Mutational analysis of a minibinder against an anti-sigma factor antagonist

The target was an anti-sigma factor antagonist from Lachnospiraceae.

Target sequence: MEYELNGVNLIVHLPGELDHHSVRTLPQDIELLFGEYEIRRIIFDFSAVTFMDSSGIGAVLGRYKRMCERDGDITLYGMNRRTRKLLEMAGVGKLAAMYEKKEEALKR

Starting binder sequence: PSFRDRVRELMRRLFRANGFSDAALDERFDGAYKLAEMILEDQIERAGGKPLPRAEYRRRLAGIVEDLMRSAIDVLKAQQ

A model of the two together, with the target as the first chain:
Amino acid sequence: MEYELNGVNLIVHLPGELDHHSVRTLPQDIELLFGEYEIRRIIFDFSAVTFMDSSGIGAVLGRYKRMCERDGDITLYGMNRRTRKLLEMAGVGKLAAMYEKKEEALKR
Amino acid sequence: PSFRDRVRELMRRLFRANGFSDAALDERFDGAYKLAEMILEDQIERAGGKPLPRAEYRRRLAGIVEDLMRSAIDVLKAQQ
């Protein structure tokens, strides 16, 4: 999992499989970055994601809750059709904007 | 009661324990149950497609539903 800083945006480049193993350290990694950088938006890059379970959905929703506490927000981009369907069914689309492209997710 | 009905009642108890109504759970349960079935189907396919014994299938499905409902509770709390 790879992190990229762009202004006040933290871009999280998600791995191909979002499961309990792959998301295990995500909260701790992000909290360390909060301590070093001014971060107002988390942007999840789903471009590599081909599999996602409830741990992956929970990771996104957990970061949504955390960003609400910080008066920030979350955007997502790059989902394939199956992944987008799972996220929409989980209610993520009502909480975080979902885009096709990185450039769209960086706006606002 | 069916297995689905037993899971629904467990999730109602989870919602009540967190200060949320049966109605809040019922509005979300059918969608979460279907989502859990889709997630489990994907997990089975990733693992090679072998059928699960009924007890294991049910245990894993209930676990996924619970994970989704705990996430839903977190969202509800964040919106208060």

All structures and outcomes described here are predictions, with no measured affinities behind them.

Trial 1. The starting binder, which served as the initial reference, received Lys34Glu, Ala72Arg and Val75Leu. Lys34 had rested against target Met89 and Val75 against target Leu61, Tyr64 and Leu95, while Ala72 had no consistent partner. Predicted binding was stronger, and the variant became the reference. Arg72 formed a hydrogen bond to the backbone of target Ala90, Leu75 lay against target Tyr64 and Lys65, and Glu34 only grazed Met89. Binder Asp74 lost its packing against Lys65. The long arginine reaching a backbone that alanine could not was a plausible source of the gain, although no mutation was tested alone.

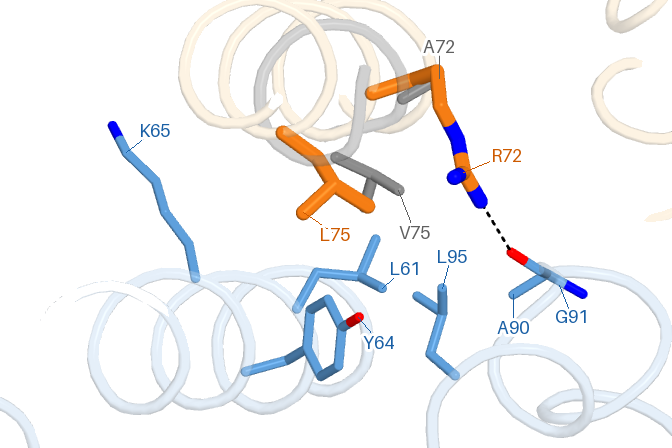
Val75Leu and Ala72Arg near target Leu61, Tyr64, Lys65, Ala90 and Leu95, with old side chains in gray, new ones in orange and target residues in blue. The close-ups each come from a single predicted structure, whose polar contacts are dashed; a bond that most other predictions lack is treated as absent in the text.

Trial 2. Gly31Lys, Leu35Ala and Met38Leu were introduced into the binder's second helix. Gly31 had only brushed target Met89, whereas Leu35 sat against target Ile57, Leu86, Met89 and Ala90. Met38 contacted target Arg82, Lys85, Leu86 and Met89, with a backbone hydrogen bond to Arg82. The predicted effect was strongly negative, and no reliable binding position was found. Shortening Leu35 to alanine probably left a cavity against the hydrophobic patch, but this trial could not separate the three changes.

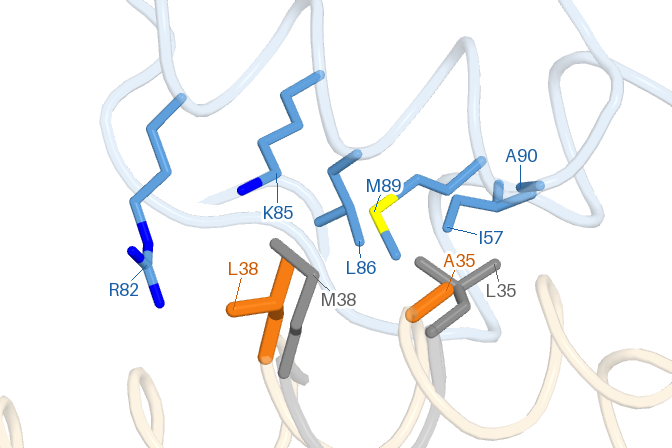
Met38Leu and Leu35Ala with target Ile57, Arg82, Lys85, Leu86, Met89 and Ala90.

Trial 3. Glu34His, Leu35Gln and Ile64Pro were combined. Leu35 occupied the hydrophobic patch, while Glu34 and Ile64 made only glancing contact with target Met89 and Ser54, respectively. The modelled interface deteriorated sharply, leaving the binder's placement uncertain. Glutamine would bring a polar amide onto a nonpolar surface, and proline, which lacks a backbone amide hydrogen, would tend to break the third helix. Either could have been responsible.

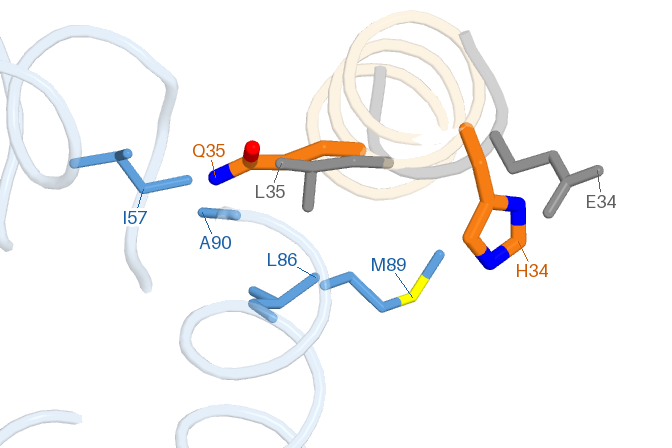
Leu35Gln and Glu34His, overlaid on the reference pose, with target Ile57, Leu86, Met89 and Ala90.

Trial 4. The third helix received Ile64Leu, Asp67Ala and Arg72Ala. Ile64 had been marginal to the interface, but Asp67 hydrogen-bonded to target Ser54 and Arg72 to the backbone of target Ala90. The combination was predicted to be highly deleterious and gave no dependable model of the complex. Alanine side chains could make neither bond, so the helix may have lost two polar anchors at once.

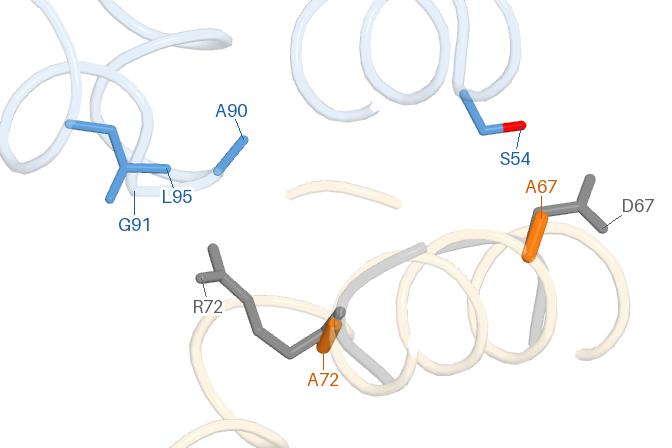
Arg72Ala and Asp67Ala, overlaid on the reference pose, with target Ser54, Ala90, Gly91 and Leu95.

Trial 5. Gly31Lys was tested alone, at a position that had scarcely reached target Met89. The mutation was predicted to be roughly neutral and was not retained. Lys31 lay close to the like charge of target Lys94. A flexible side chain at the rim of the interface could presumably turn toward solvent and limit the repulsion.

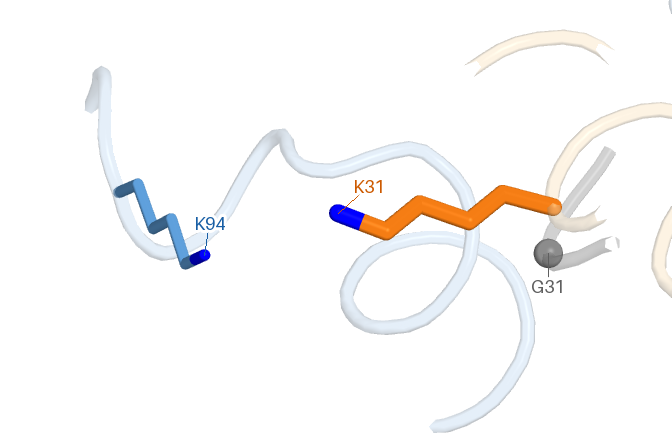
Gly31Lys with target Lys94.

Trial 6. Leu68Phe replaced a binder leucine that nestled against target Ser54 and Ile57. Predicted binding was much weaker, and the binder could not be placed with confidence. Because phenylalanine is also hydrophobic, the result suggested a requirement for shape, with the rigid ring fitting poorly in the space that leucine filled.

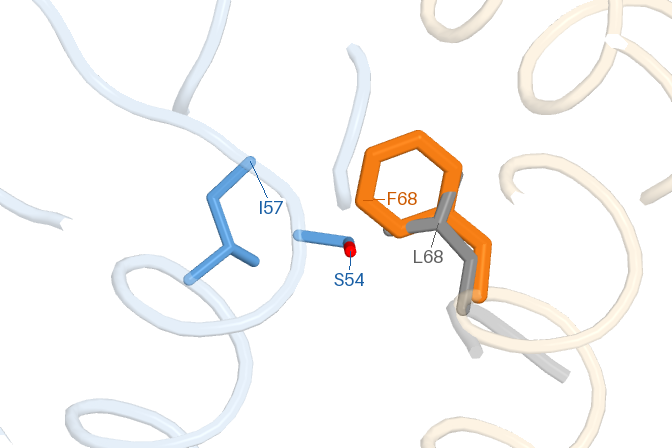
Leu68Phe with target Ser54 and Ile57.

Trial 7. Met38Thr, Ile39Asp and Arg72Tyr were made together. Met38 had spanned target Arg82, Lys85, Leu86 and Met89, Ile39 leaned on target Asp53, and Arg72 bonded to the target backbone at Ala90. The modelled interface deteriorated severely, with no trustworthy arrangement of the two chains. Each change had a possible cost: threonine is short and polar, aspartate would face another negative charge at Asp53, and tyrosine might not reproduce the arginine's hydrogen bond.

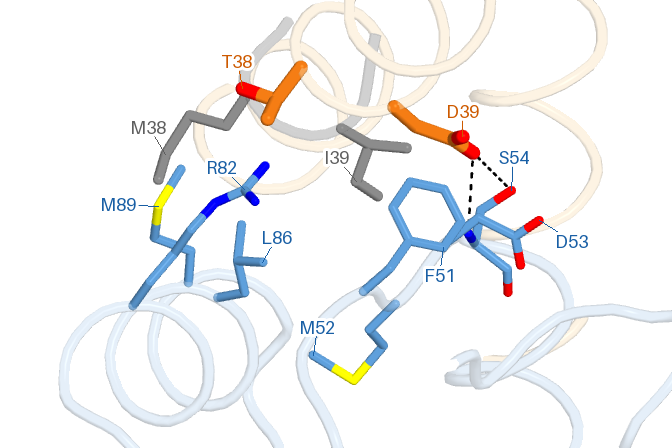
Ile39Asp and Met38Thr with target Phe51, Asp53, Arg82, Leu86 and Met89.

Trial 8. The mutations were Glu41Asp, Asp74Glu and Leu75Phe. Glu41 and Asp74 had only skimmed target Arg82 and Lys65, respectively, while Leu75 lay against target Tyr64 and Lys65. A large negative effect was predicted, and the binding mode was unresolved. Both acidic substitutions preserved charge at lightly engaged positions, which made crowding by Phe75 the likelier, though unproven, cause.

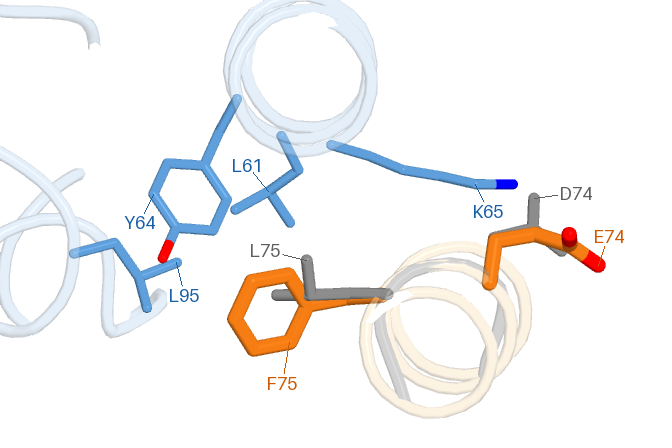
Leu75Phe and Asp74Glu, overlaid on the reference pose, with target Leu61, Tyr64, Lys65 and Leu95.

Trial 9. Arg46Gln was combined with Ile64Pro and Leu68Asn. Arg46 had lain against target Glu17 and Phe51 and formed a salt bridge with Glu17. Ile64 grazed target Ser54, and Leu68 contacted Ser54 and Ile57. Predicted binding was far weaker, and no convincing complex emerged. The variant removed a paired charge, put proline in a helix and made a hydrophobic contact polar, any of which might have sufficed.

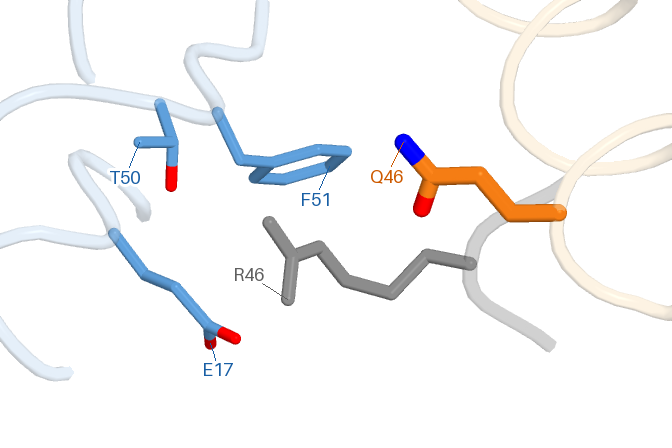
Arg46Gln, overlaid on the reference pose, with target Glu17, Thr50 and Phe51.

Trial 10. Leu68Val was introduced alone at the position facing target Ser54 and Ile57. It was predicted to be strongly deleterious, again without a reliable placement. Valine is shorter than leucine and less favorable in helices, so it may have failed to reach Ile57 or unsettled the helix. With both a larger and a smaller hydrophobic residue faring badly, the position appeared to need the particular shape of leucine.

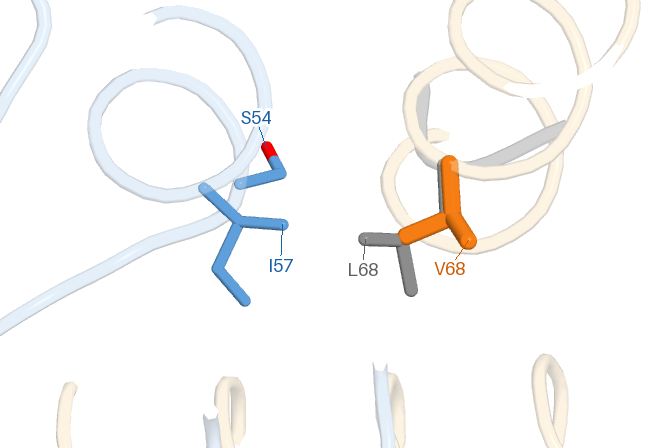
Leu68Val with target Ser54 and Ile57.

Trial 11. Gly31Lys, Met38Leu and Ser71His were combined. Gly31 had been at the edge of target Met89, Met38 covered target Arg82, Lys85, Leu86 and Met89, and Ser71 made only faint contact with target Gly58 and Leu61. The modelled interface improved, and this variant became the reference.

His71 settled against Gly58 and Leu61 and hydrogen-bonded to the backbone of target Ser54. Leu38 kept the methionine's contacts, including the backbone bond to Arg82, and Lys31 merely brushed Met89. Elsewhere, binder Arg46 no longer rested against Glu17, nor Leu75 against Lys65. The histidine ring may have filled the space left open above Gly58, which has no side chain, although its contribution was not isolated. Because Gly31Lys and Met38Leu were tolerated here, Leu35Ala became the probable cause of the loss in trial 2.

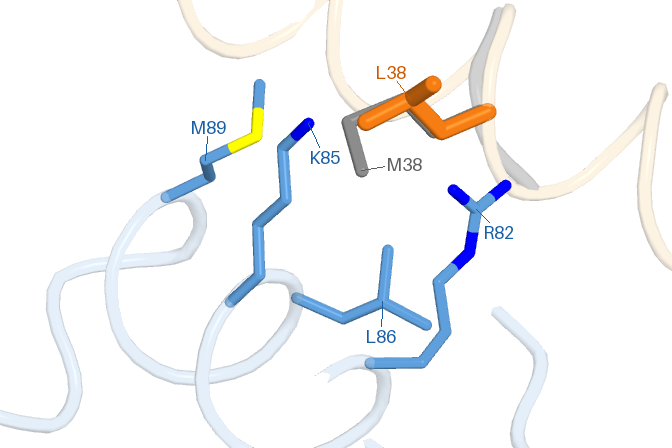
Met38Leu with target Arg82, Lys85, Leu86 and Met89.

Trial 12. Gln43Lys altered a binder residue that had rested on target Phe51. Predicted binding was weaker, and the mutation was not kept. Lys43 retained the Phe51 contact and added a salt bridge with target Asp53, so the contacts did not explain the decline. One possibility was that burying a charge beside the aromatic ring cost more than the ion pair returned.

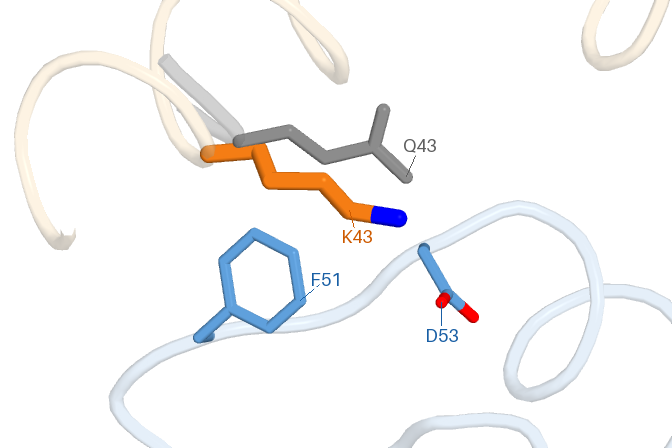
Gln43Lys with target Phe51 and Asp53.

Trial 13. Leu38Ala, His71Ala and Leu75Phe were made together. Leu38 had covered target Arg82, Lys85, Leu86 and Met89, His71 engaged target Ser54, Gly58 and Leu61, and Leu75 now lay against target Leu61 and Tyr64. The predicted effect was strongly negative, and the binder's position became uncertain. The alanines probably removed packing from both contacting helices. Phe75 had also been present in trial 8, but was never tested alone.

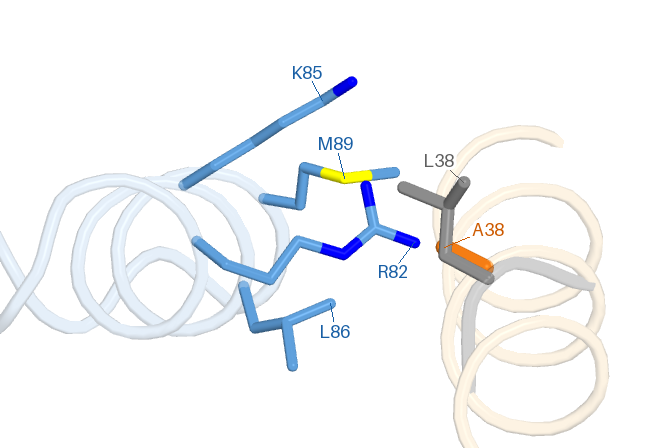
Leu38Ala with target Arg82, Lys85, Leu86 and Met89.

Trial 14. The binder received Asp42Ser, Arg46Lys and Leu68Val. Asp42 had formed a salt bridge with target Arg82, Arg46 formed salt bridges with target Glu17 and Asp19, and both touched target Phe51. Leu68 sat against target Ser54 and Ile57. The modelled interface deteriorated markedly and could not be reliably defined. Leu68Val alone had produced a similar result in trial 10, so little could be concluded about the other two mutations.

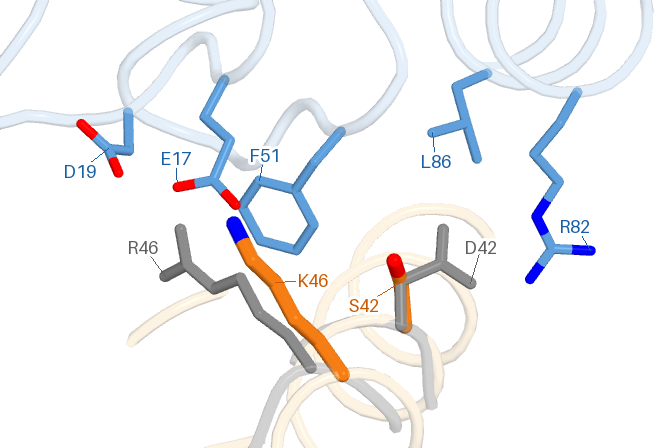
Arg46Lys and Asp42Ser, overlaid on the reference pose, with target Glu17, Asp19, Phe51 and Arg82.

Trial 15. Leu35Ile, Ile39Tyr and Arg46Trp were introduced along the second helix. Leu35 had contacted target Ile57, Leu86, Met89 and Ala90, Ile39 touched target Asp53, and Arg46 paired with target Glu17 and Asp19 beside Phe51. The set was predicted to be highly deleterious, and no credible binding mode remained. Tryptophan could not form the salt bridges, tyrosine may have crowded Asp53, and the different branching of isoleucine may have altered the hydrophobic fit.

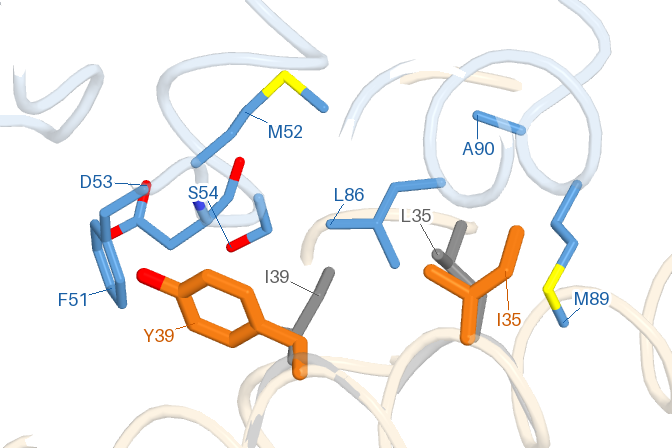
Leu35Ile and Ile39Tyr, overlaid on the reference pose, with target Phe51, Asp53, Leu86, Met89 and Ala90.

Trial 16. Arg58Glu reversed the charge of a residue in the binder's third helix that had no persistent contact with the target. Predicted binding was much stronger, and the variant became the reference. Glu58 had no persistent target contact either, so direct interactions did not account for the gain. The change may have stabilized the binder's fold or improved its long-range attraction to a site bearing several basic residues.

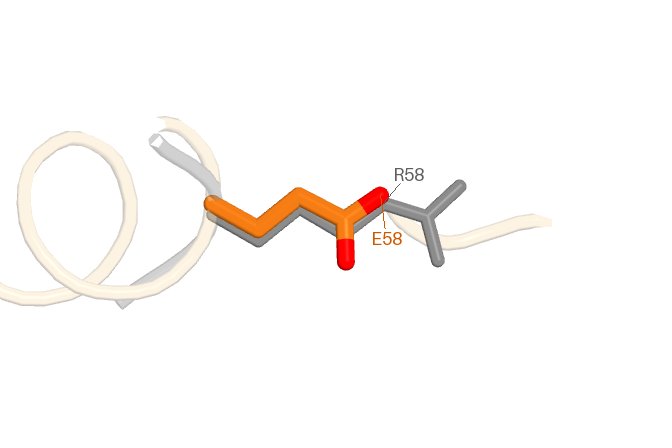
Arg58Glu, with no target residue close enough to be drawn.

Trial 17. Leu38Phe, Ile64Phe and Asp67Phe were combined. Leu38 had lain against target Arg82, Lys85, Leu86 and Met89, Ile64 grazed target Ser54, and Asp67 hydrogen-bonded to that serine. The predicted effect was strongly negative, and the complex could not be modelled with confidence. Three aromatic rings may have overfilled the interface, and Phe67 could not maintain the side-chain hydrogen bond.

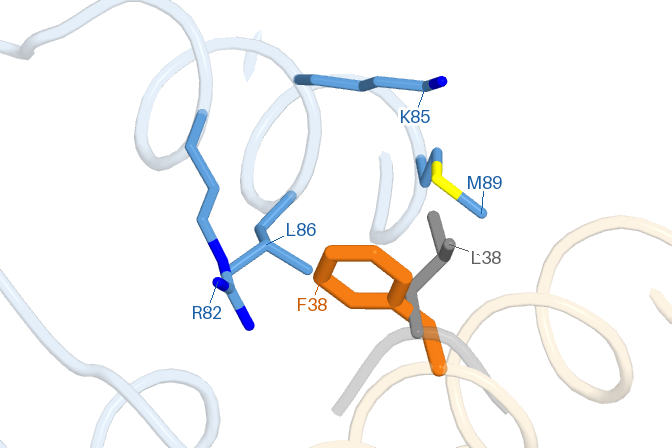
Leu38Phe with target Arg82, Lys85, Leu86 and Met89.

The best design overall came from trial 16 and carried Gly31Lys, Lys34Glu, Met38Leu, Arg58Glu, Ser71His, Ala72Arg and Val75Leu. Its predicted binding was much stronger than that of the starting binder, and its interface was modelled with confidence.

Final binder sequence: PSFRDRVRELMRRLFRANGFSDAALDERFDKAYELAELILEDQIERAGGKPLPRAEYERRLAGIVEDLMRHRIDLLKAQQ

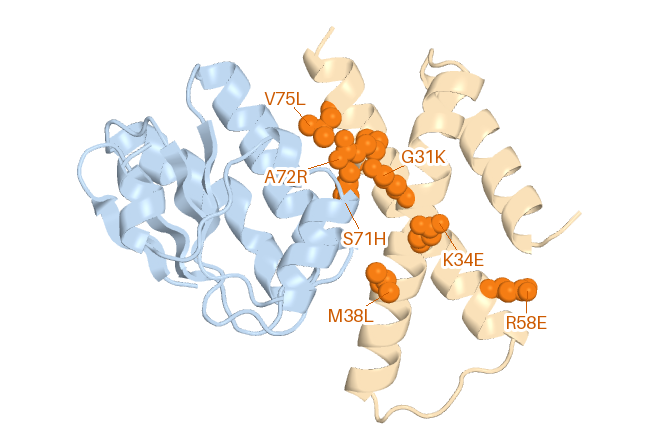
The whole final complex, with the target in pale blue, the binder in pale orange and side chains that differ from the start as orange spheres.

Against this target, the predictions favored two helices with closely fitted aliphatic side chains. Binder Leu35 and Leu38 covered the patch around target Leu86 and Met89, Leu68 met target Ser54 and Ile57, and Leu75 met target Leu61 and Tyr64. The evidence was clearest for Leu68, where both single substitutions were strongly deleterious in the models. Position 38 accepted methionine or leucine.

Around this core, the favored design placed hydrogen-bonding side chains at binder positions 67, 71 and 72: aspartate and histidine for target Ser54, and arginine for the backbone of target Ala90. Binder Glu41 and Asp42 paired with target Arg82, and binder Arg46 with target Glu17 and Asp19. Glutamine was preferred to lysine at position 43, and glutamate to arginine at position 58, away from the interface.

The predictions disfavored variants with small or polar residues at the hydrophobic positions, phenylalanine in place of interface leucines, proline in the third helix, or loss of the polar anchors, although most of this evidence came from combined mutations.